# Side-chain swaps in a nanobody against a UBP-type domain

The nanobody covered a mixed surface of loops, strands and helix on a UBP-type domain-containing protein from Astrocoeniina. That surface offered aromatic side chains to pack against, along with acidic loop residues able to accept hydrogen bonds. All structures and outcomes described here were computed, and none was checked by experiment.

Target sequence: MATGGLDAAGFVAVEPKRDCPHVQSLTSVSSLQVDLSKPCGTCSNVGENWLCLVCSSVFCSRYVNCHMVDHNSESGHPVVLSFSDVSVWCYGCDSYVASPLLQPIIKAAQLSKFGK

Starting nanobody: QLQLVESGGGLVQPGGSLRLSCEASGFTLSGYSNGWYRQAPGKQRELVAFINRLDITFYADSVKGRFTISRDNAKNTVYLQMNSLRPEDTAIYYCAAWDPLLSPENRYWGKGTPVTVSS

In silico complex, binder last:
């Protein structure tokens, strides 16, 4: 469940989690293949997919066919990057996350999305 | 009621500058990604720049170095500073706010503010 996702009068901004242990457990993020044009590995959806930061698999969003959610359930891989805005979500913490450790992959995604 | 209201558009000569503002009401901009899109007559709407909840920014190649996106959380407002304007920047500029976990149909859009760059 996404934190702070309710849009009603009195909504508050949700700060990303900065001490996510699952991000701290990631290895070799700087060597991950980043191609933000890549289709979902299961249903071939193109556009606004997610990248798994553990294994580099690409799957569609929960509002398409839920394949990244399925990947999390099946593999336990907890940390994914959005093609939409390059934000990073952790299923284990149920939160958007921020960390200096993510800087190399965020940079690679920025280059893939805009810097060709 | 949730709204995005753009302002600051107008007529400007080539080489000039404009600052677009987008104020949100009914929700907090910093909880979302915020972006500027533009649409020229006969063209598809295109992304110009965005700033995500981590203050990470992106710019289309056509505007990089000339446009700057920023956000003032205390005013619940996102800005687009447009410098060195060119005739090809002429378009209606739209503010948007979105969350990647939500369907694109839940993306918030303003009504747009026109920008004309001509002699």
């Amino acid at each position: 469940m996404a934190t702070g996702g309710l849009d009603a009068a009195g909504f508050v901004a949700v700060e990303p989690k900065r001490d996510c242990p699952h991000v701290q457990s990631l290895t070799s993020v700087s060597s991950l293949q980043v191609d933000l044009s890549k289709p979902c590995g299961t249903c071939s959806n193109v556009g606004e997919n997610w990248l798994c930061l553990v294994c580099s698999s690409v799957f569609c969003s929960r509002y398409v066919n839920c394949h990244m959610v399925d990947h999390n359930s099946e593999s336990g891989h907890p940390v994914v990057l959005s093609f939409s805005d390059v934000s990073v979500w952790c299923y284990g913490c149920d939160s958007y996350v921020a960390s200096p450790l993510l800087q190399p992959i965020i940079k690679a995604a920025q280059l893939s999305k805009f810097g060709k | 009621q949730l709204q995005l209201v753009e302002s600051g558009g107008g007529l400007v000569q080539p080489g000039g500058s404009l600052r677009l503002s987008c104020e949100a009401s009914g929700f907090t901009l910093s909880g979302y990604s915020n972006g500027w899109y533009r649409q020229a007559p006969g063209k598809q709407r295109e992304l110009v720049a965005f700033i995500n909840r981590l203050d990470i920014t992106f710019y289309a190649d056509s505007v990089k170095g000339r446009f700057t996106i920023s956000r003032d959380n205390a005013k619940n407002t996102v800005y687009l500073q447009m410098n060195s304007l060119r005739p090809e920047d002429t378009a209606i500029y739209y503010c948007a706010a979105w969350d990647p976990l939500l369907s694109p149909e839940n993306r918030y859009w303003g009504k747009g503010t026109p920008v004309t760059v001509s002699s």

Residues were numbered sequentially along each chain, with no antibody scheme. At the start, the binder's CDR1 and CDR2 loops hydrogen-bonded to target D85, and CDR2 also lay against the target's helical I106, Q110 and F114. CDR3 reached target E48, W50, Y63, S84 and Y96. Each variant was built on the best design so far, called the working design, and compared with it.

## S103P

Binder S103, in CDR3, rested against target Y63. Introducing proline gave an improvement in predicted binding, and the swap was kept. P103 touched the same tyrosine, so the gain may have come from a stiffer loop or a better fit against the aromatic ring in this pose.

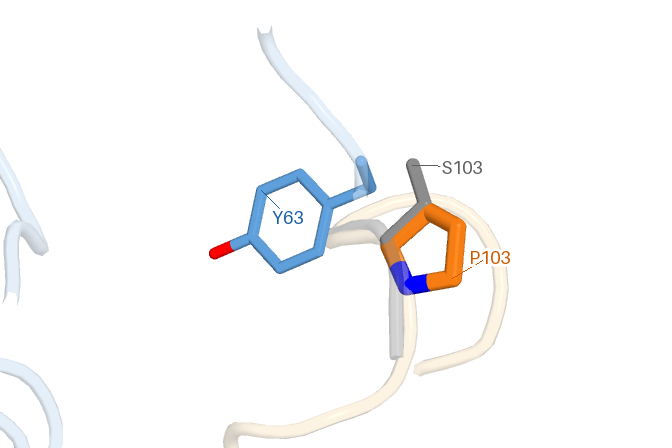
S103P beside target Y63, with the old side chain in gray, the new one in orange and the target residue in blue. Only one of the repeated predictions is pictured each time, with dashes for its possible hydrogen bonds; the text counts only contacts that most of the models share.

## N106S

Binder N106, also in CDR3, had no lasting contact with the target. With serine there, the binder's modelled hold stayed about the same, and the working design retained asparagine. S106 found no partner either, which probably explained the indifference.

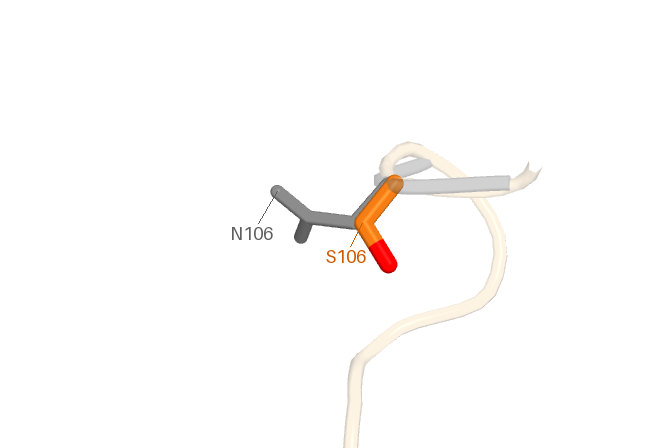
N106S, with no target residue near enough to be drawn.

## N52I, I56Q and L101W

In CDR2, binder N52 hydrogen-bonded to the backbone of target D85, and binder I56 touched target I106. In CDR3, L101 lay against target W50, W89 and Y96. With all three swaps in place, predicted binding was far weaker than for the working design, and the variant was dropped.

No reliable pose emerged. Isoleucine could not have supplied asparagine's side-chain hydrogen bond, and tryptophan may have crowded its aromatic neighbours, but no single swap could be blamed.

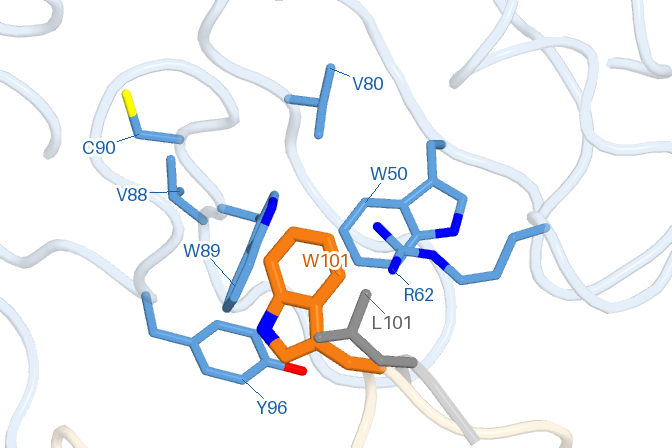
L101W laid onto the earlier design's pose, among target residues including W50, W89 and Y96.

## I56M, D99H and P104R

Binder I56 met target I106, while in CDR3 D99 hydrogen-bonded to target Y96 and binder P104 leaned on target Y63. The triple variant was predicted to bind more tightly, and it became the working design.

The pose shifted. M56 still met target I106, H99 settled against target F11, and R104 formed a salt bridge with target E48. Binder Y32 also reached F11, and binder R53 gained a salt bridge to target D85 and a hydrogen bond to target S87. These additions apparently outweighed losses such as the backbone hydrogen bond from binder T57 to target Q110, though this variant alone could not apportion the credit.

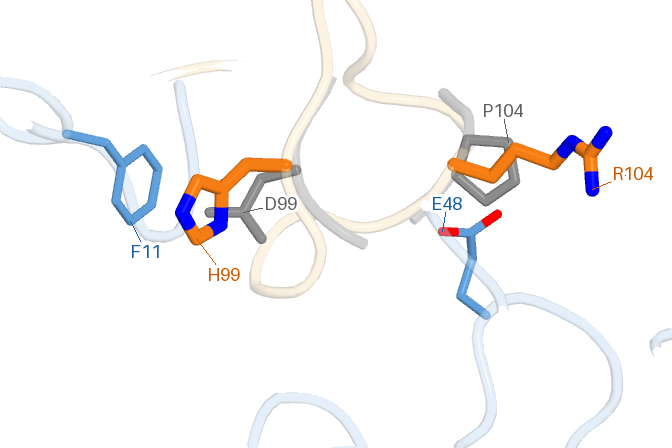
P104R and D99H near target E48 and F11, with the old binder laid onto the new pose.

## P100Y

Binder P100, in CDR3, nestled among target W50, S82, S84 and D85. Introducing tyrosine brought a decline in predicted binding, so proline stayed. Y100 kept the W50 contact and hydrogen-bonded to target Y96, but gave up the rest, and binder R53 lost its bond to target S87. The site seemed to suit a compact ring better than a long aromatic side chain.

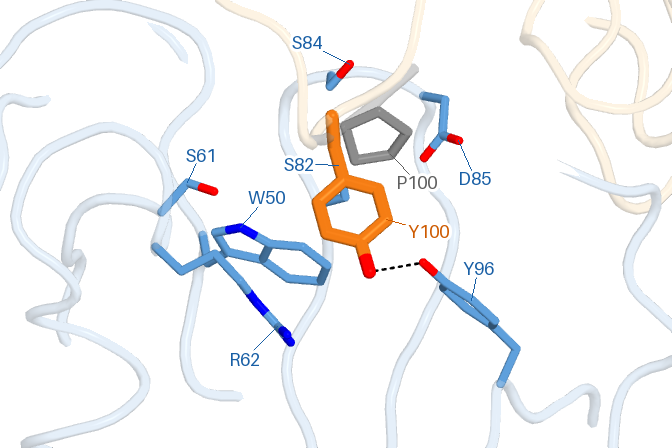
P100Y among target residues including W50, S82, S84, D85 and Y96.

## Y32I

Binder Y32, in CDR1, lay against target F11. With isoleucine present, the modelled hold loosened, and the swap was set aside. I32 touched target L6 instead, while binder R53 lost its links to target D85 and S87. Pairing an aromatic ring with F11 may have helped seat the neighbouring loops.

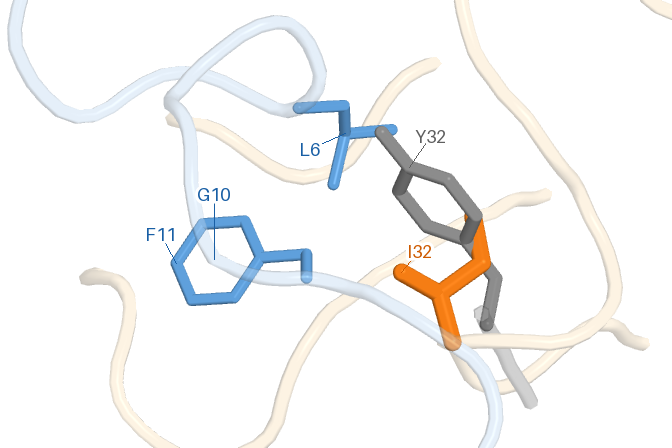
Y32I with target L6, G10 and F11.

## P103S

This swap returned binder P103, still against target Y63, to serine. With it in place, predicted binding was about the same as for the working design, which kept proline. S103 made no persistent contact. Proline's earlier advantage therefore seemed to depend on context, and may have faded once the neighbouring residue and the pose had changed.

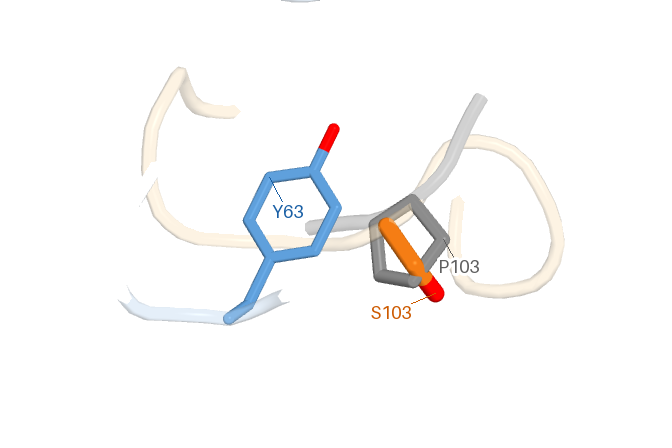
P103S beside target Y63.

## T28R

Binder T28, in CDR1, only grazed target F11. The T28R variant was expected to bind about as well as the working design and was not adopted. Arginine came no closer to a firm contact, suggesting that this position lay at the rim of the interface.

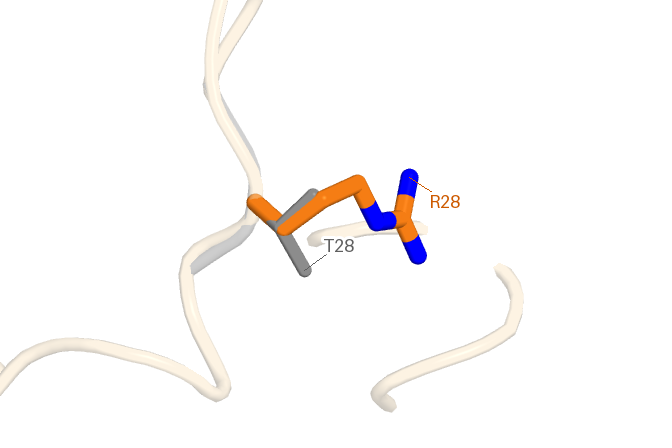
T28R, with no target residue within drawing distance.

## H99I

Binder H99 sat against target F11. Introducing isoleucine produced a steep decline in predicted binding, and histidine was retained. The variant could not be placed on the target with confidence, so its contacts were unknown. Hydrophobicity alone appeared insufficient here, perhaps because a branched side chain could not mimic a flat, polar ring.

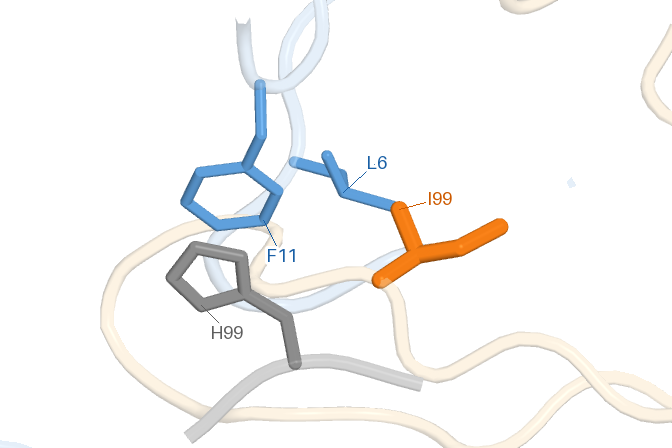
H99I laid onto the earlier design's pose, near target L6 and F11.

## R53I

Binder R53, in CDR2, formed a salt bridge with target D85 and hydrogen bonds with target S87 and Y96, and it also lay against the Y96 ring. With isoleucine present, the modelled hold tightened, and the swap was carried forward.

I53 packed against S87 and Y96, while its backbone hydrogen-bonded to D85. A few contacts elsewhere disappeared, including that between binder P100 and target S84. Burying arginine means stripping water from a charge and fixing a flexible chain, so compact nonpolar packing may have been the better bargain.

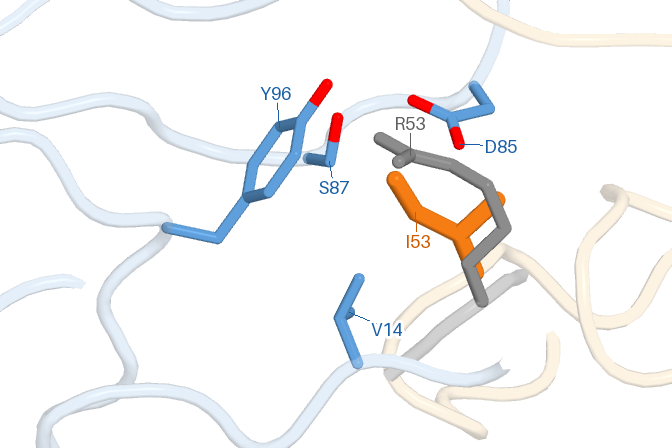
R53I with target V14, D85, S87 and Y96.

## G31R, L54H and Y59V

Binder G31, in CDR1, skimmed target F11, V12 and A13. In CDR2, L54 rested on target P16, S87 and Y96, and binder Y59 brushed target Q110 and F114. With the three swaps in place, computed binding was far weaker, and none was kept.

R31 packed against F11 and V12, H54 hydrogen-bonded to the backbone of target V14 but left S87, and the V59 backbone bonded to Q110. These contacts did not explain so large a decline. Placing polar histidine in leucine's site was one possible cause, but it was not tested alone.

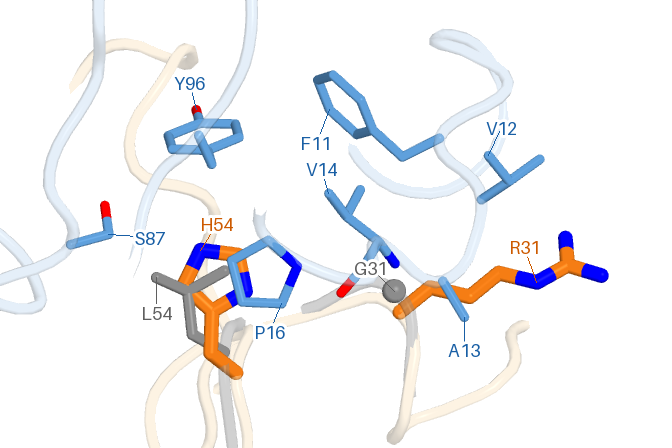
L54H and G31R with target residues including F11, V12, V14, P16 and Y96.

## W98L, H99M and L101V

In CDR3, binder W98 lay against target S84 and hydrogen-bonded to its backbone, while binder H99 and L101 both touched target F11. The triple variant was predicted to bind far less tightly and was discarded.

In a shifted pose, L98 touched S84 without the hydrogen bond, M99 only grazed target E48, and V101 moved to target S61 and Y63. Binder Y32 also left F11, and binder I53 lost its bond to target D85. The breakup of the packing around F11 was a plausible cause, although the swaps' effects could not be separated.

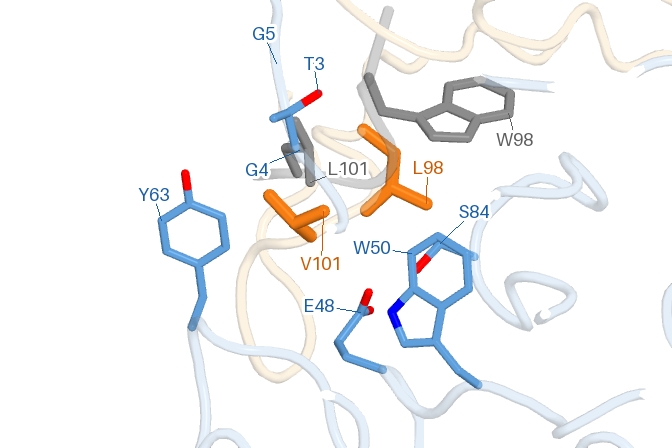
L101V and W98L with target residues including E48, W50, Y63 and S84.

## H99D

This swap restored the starting aspartate at binder position 99, where histidine touched target F11. The result was a large decline in predicted binding, and the working design stood. D99 had no stable partner. Binder Y32 lost target F11, and binder P100 lost target W50. As a lone swap, it suggested that histidine supported the wider arrangement of the loops, which a small charged group could not maintain.

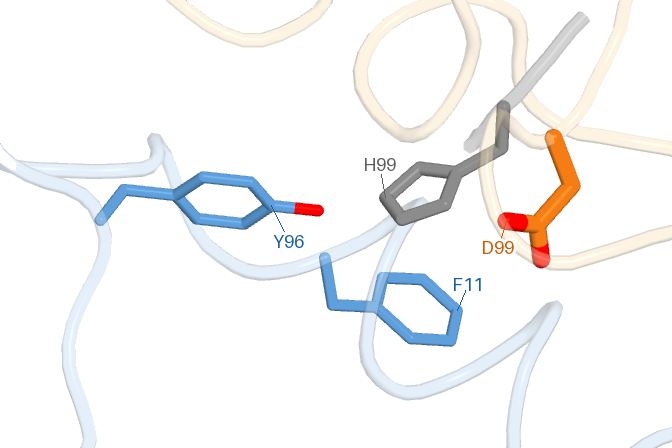
H99D with target F11 and Y96.

## H99I, P100L and R107T

In CDR3, binder H99 met target F11, and binder P100 met target W50 and D85. Binder R107 formed a salt bridge with target E48. With all three swapped, the modelled hold loosened greatly, and the variant was dropped.

I99 left F11, L100 exchanged W50 for target S84 and Y96, and T107 had no lasting contact. H99I had been very damaging alone and might have sufficed here, though the other swaps could have contributed.

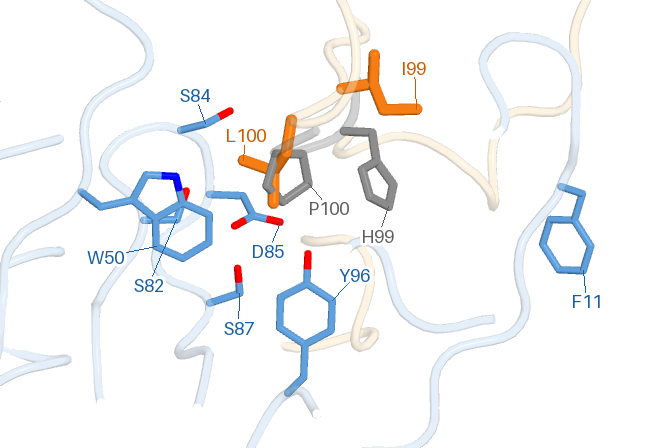
P100L and H99I with target residues including F11, W50, S84, D85 and Y96.

## L101S

Binder L101 was part of the packing around target F11. With serine in place, predicted binding was about level with the working design, which kept leucine. S101 touched target Y63 and made a backbone hydrogen bond to target S61, while binder L102 also reached Y63. These contacts may have offset the lost packing.

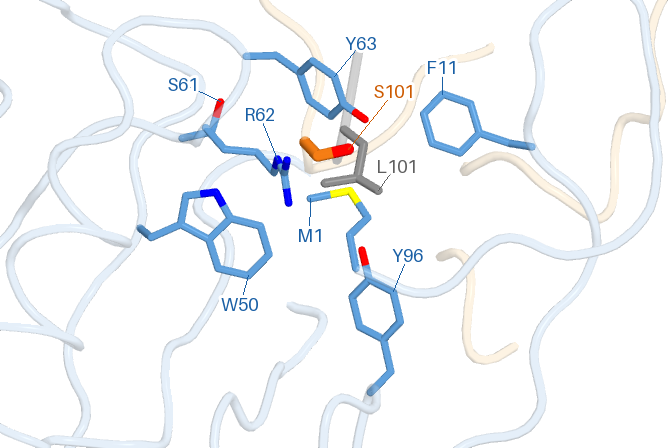
L101S with target residues including F11, S61 and Y63.

## F50K, H99N and P103V

Binder F50, in CDR2, lay across target D85, K113 and F114, while binder H99 and P103 touched target F11 and Y63, respectively. The triple variant was expected to bind far less tightly and was not kept.

It gave no trustworthy pose. Lysine would have replaced aromatic packing with a positive charge near target K113, and the histidine ring was gone again. Either might have mattered, but neither was isolated here.

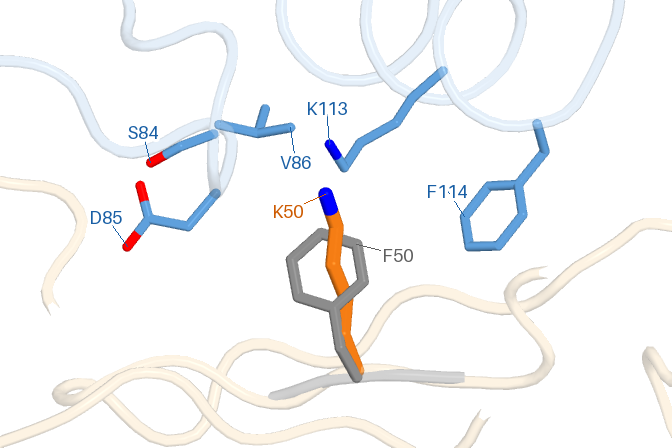
F50K laid onto the earlier design's pose, near target S84, D85, V86, K113 and F114.

## R107Y

Binder R107 paired with target E48 but also sat near the like charge of target K113. Introducing tyrosine gave no real shift in predicted binding, so arginine remained. Y107 packed against E48 and hydrogen-bonded to it. That contact, with relief from repulsion, may have balanced the lost salt bridge.

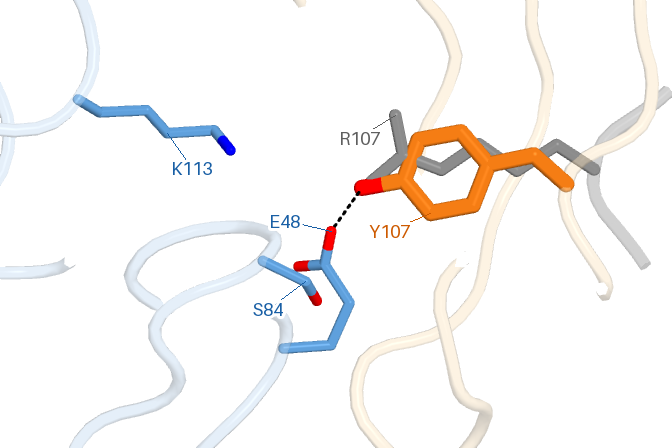
R107Y with target E48, S84 and K113.

## G31I, Y59I and Y108R

Binder G31 lightly touched target F11, V12 and A13, as binder Y59 did target Q110 and F114. In CDR3, Y108 hydrogen-bonded to target D7. With the three swaps present, the modelled hold was essentially unchanged, and they were not adopted.

I31 packed along target F11 to A13, the I59 backbone bonded to Q110, and R108 traded D7 for target L6. Gains and losses may have cancelled, or these positions may have mattered little.

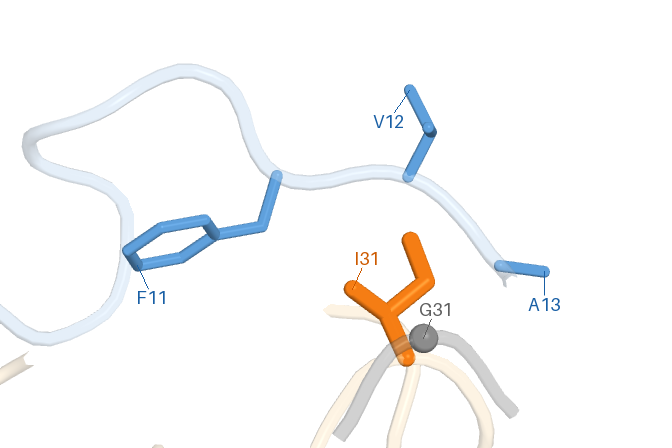
G31I with target F11, V12 and A13.

## The final design

The best design carried R53I, I56M, D99H, S103P and P104R. It was predicted to bind far better than the starting nanobody, and its interface was modelled with confidence.

Final sequence: QLQLVESGGGLVQPGGSLRLSCEASGFTLSGYSNGWYRQAPGKQRELVAFINILDMTFYADSVKGRFTISRDNAKNTVYLQMNSLRPEDTAIYYCAAWHPLLPRENRYWGKGTPVTVSS

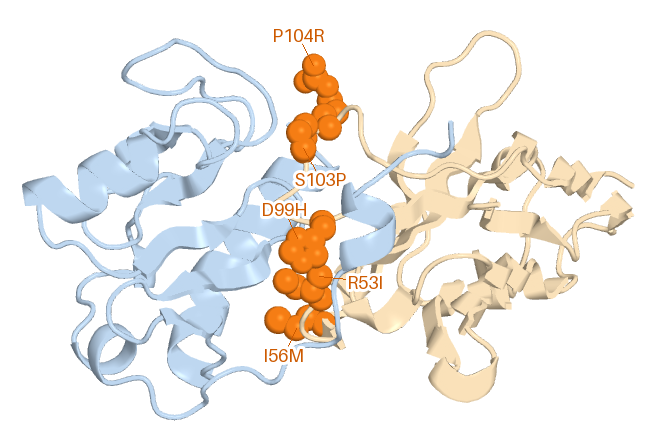
The whole final complex, with the target in pale blue, the binder in pale orange and the side chains that differ from the start as orange spheres.

## What the predictions favored

The clearest preference was for rings against target F11: histidine at binder position 99 and tyrosine at 32. Compact nonpolar side chains were favored at binder position 53, where isoleucine met target S87 and Y96, and at 100, where proline met target W50 and D85.

The best model also kept hydrogen bonds from binder S33, N52 and W98 to the target's S84–D85 loop. Binder F50, M56 and F58 gave hydrophobic cover to the target's helical surface from I106 to F114, binder L54 covered target P16, and binder R104 met target E48. None of these binder positions was varied alone, so their requirements were less certain. Binder position 107 accepted either arginine or tyrosine as a partner for E48, and positions 28, 101, 103 and 106 each tolerated a single swap.

The predictions argued against replacing binder H99, putting a bulky aromatic at 100, or trading the ring at 32 for a branched chain. They did not reliably reward extra contacts at the rim, and at position 53 they preferred nonpolar packing even to a salt bridge.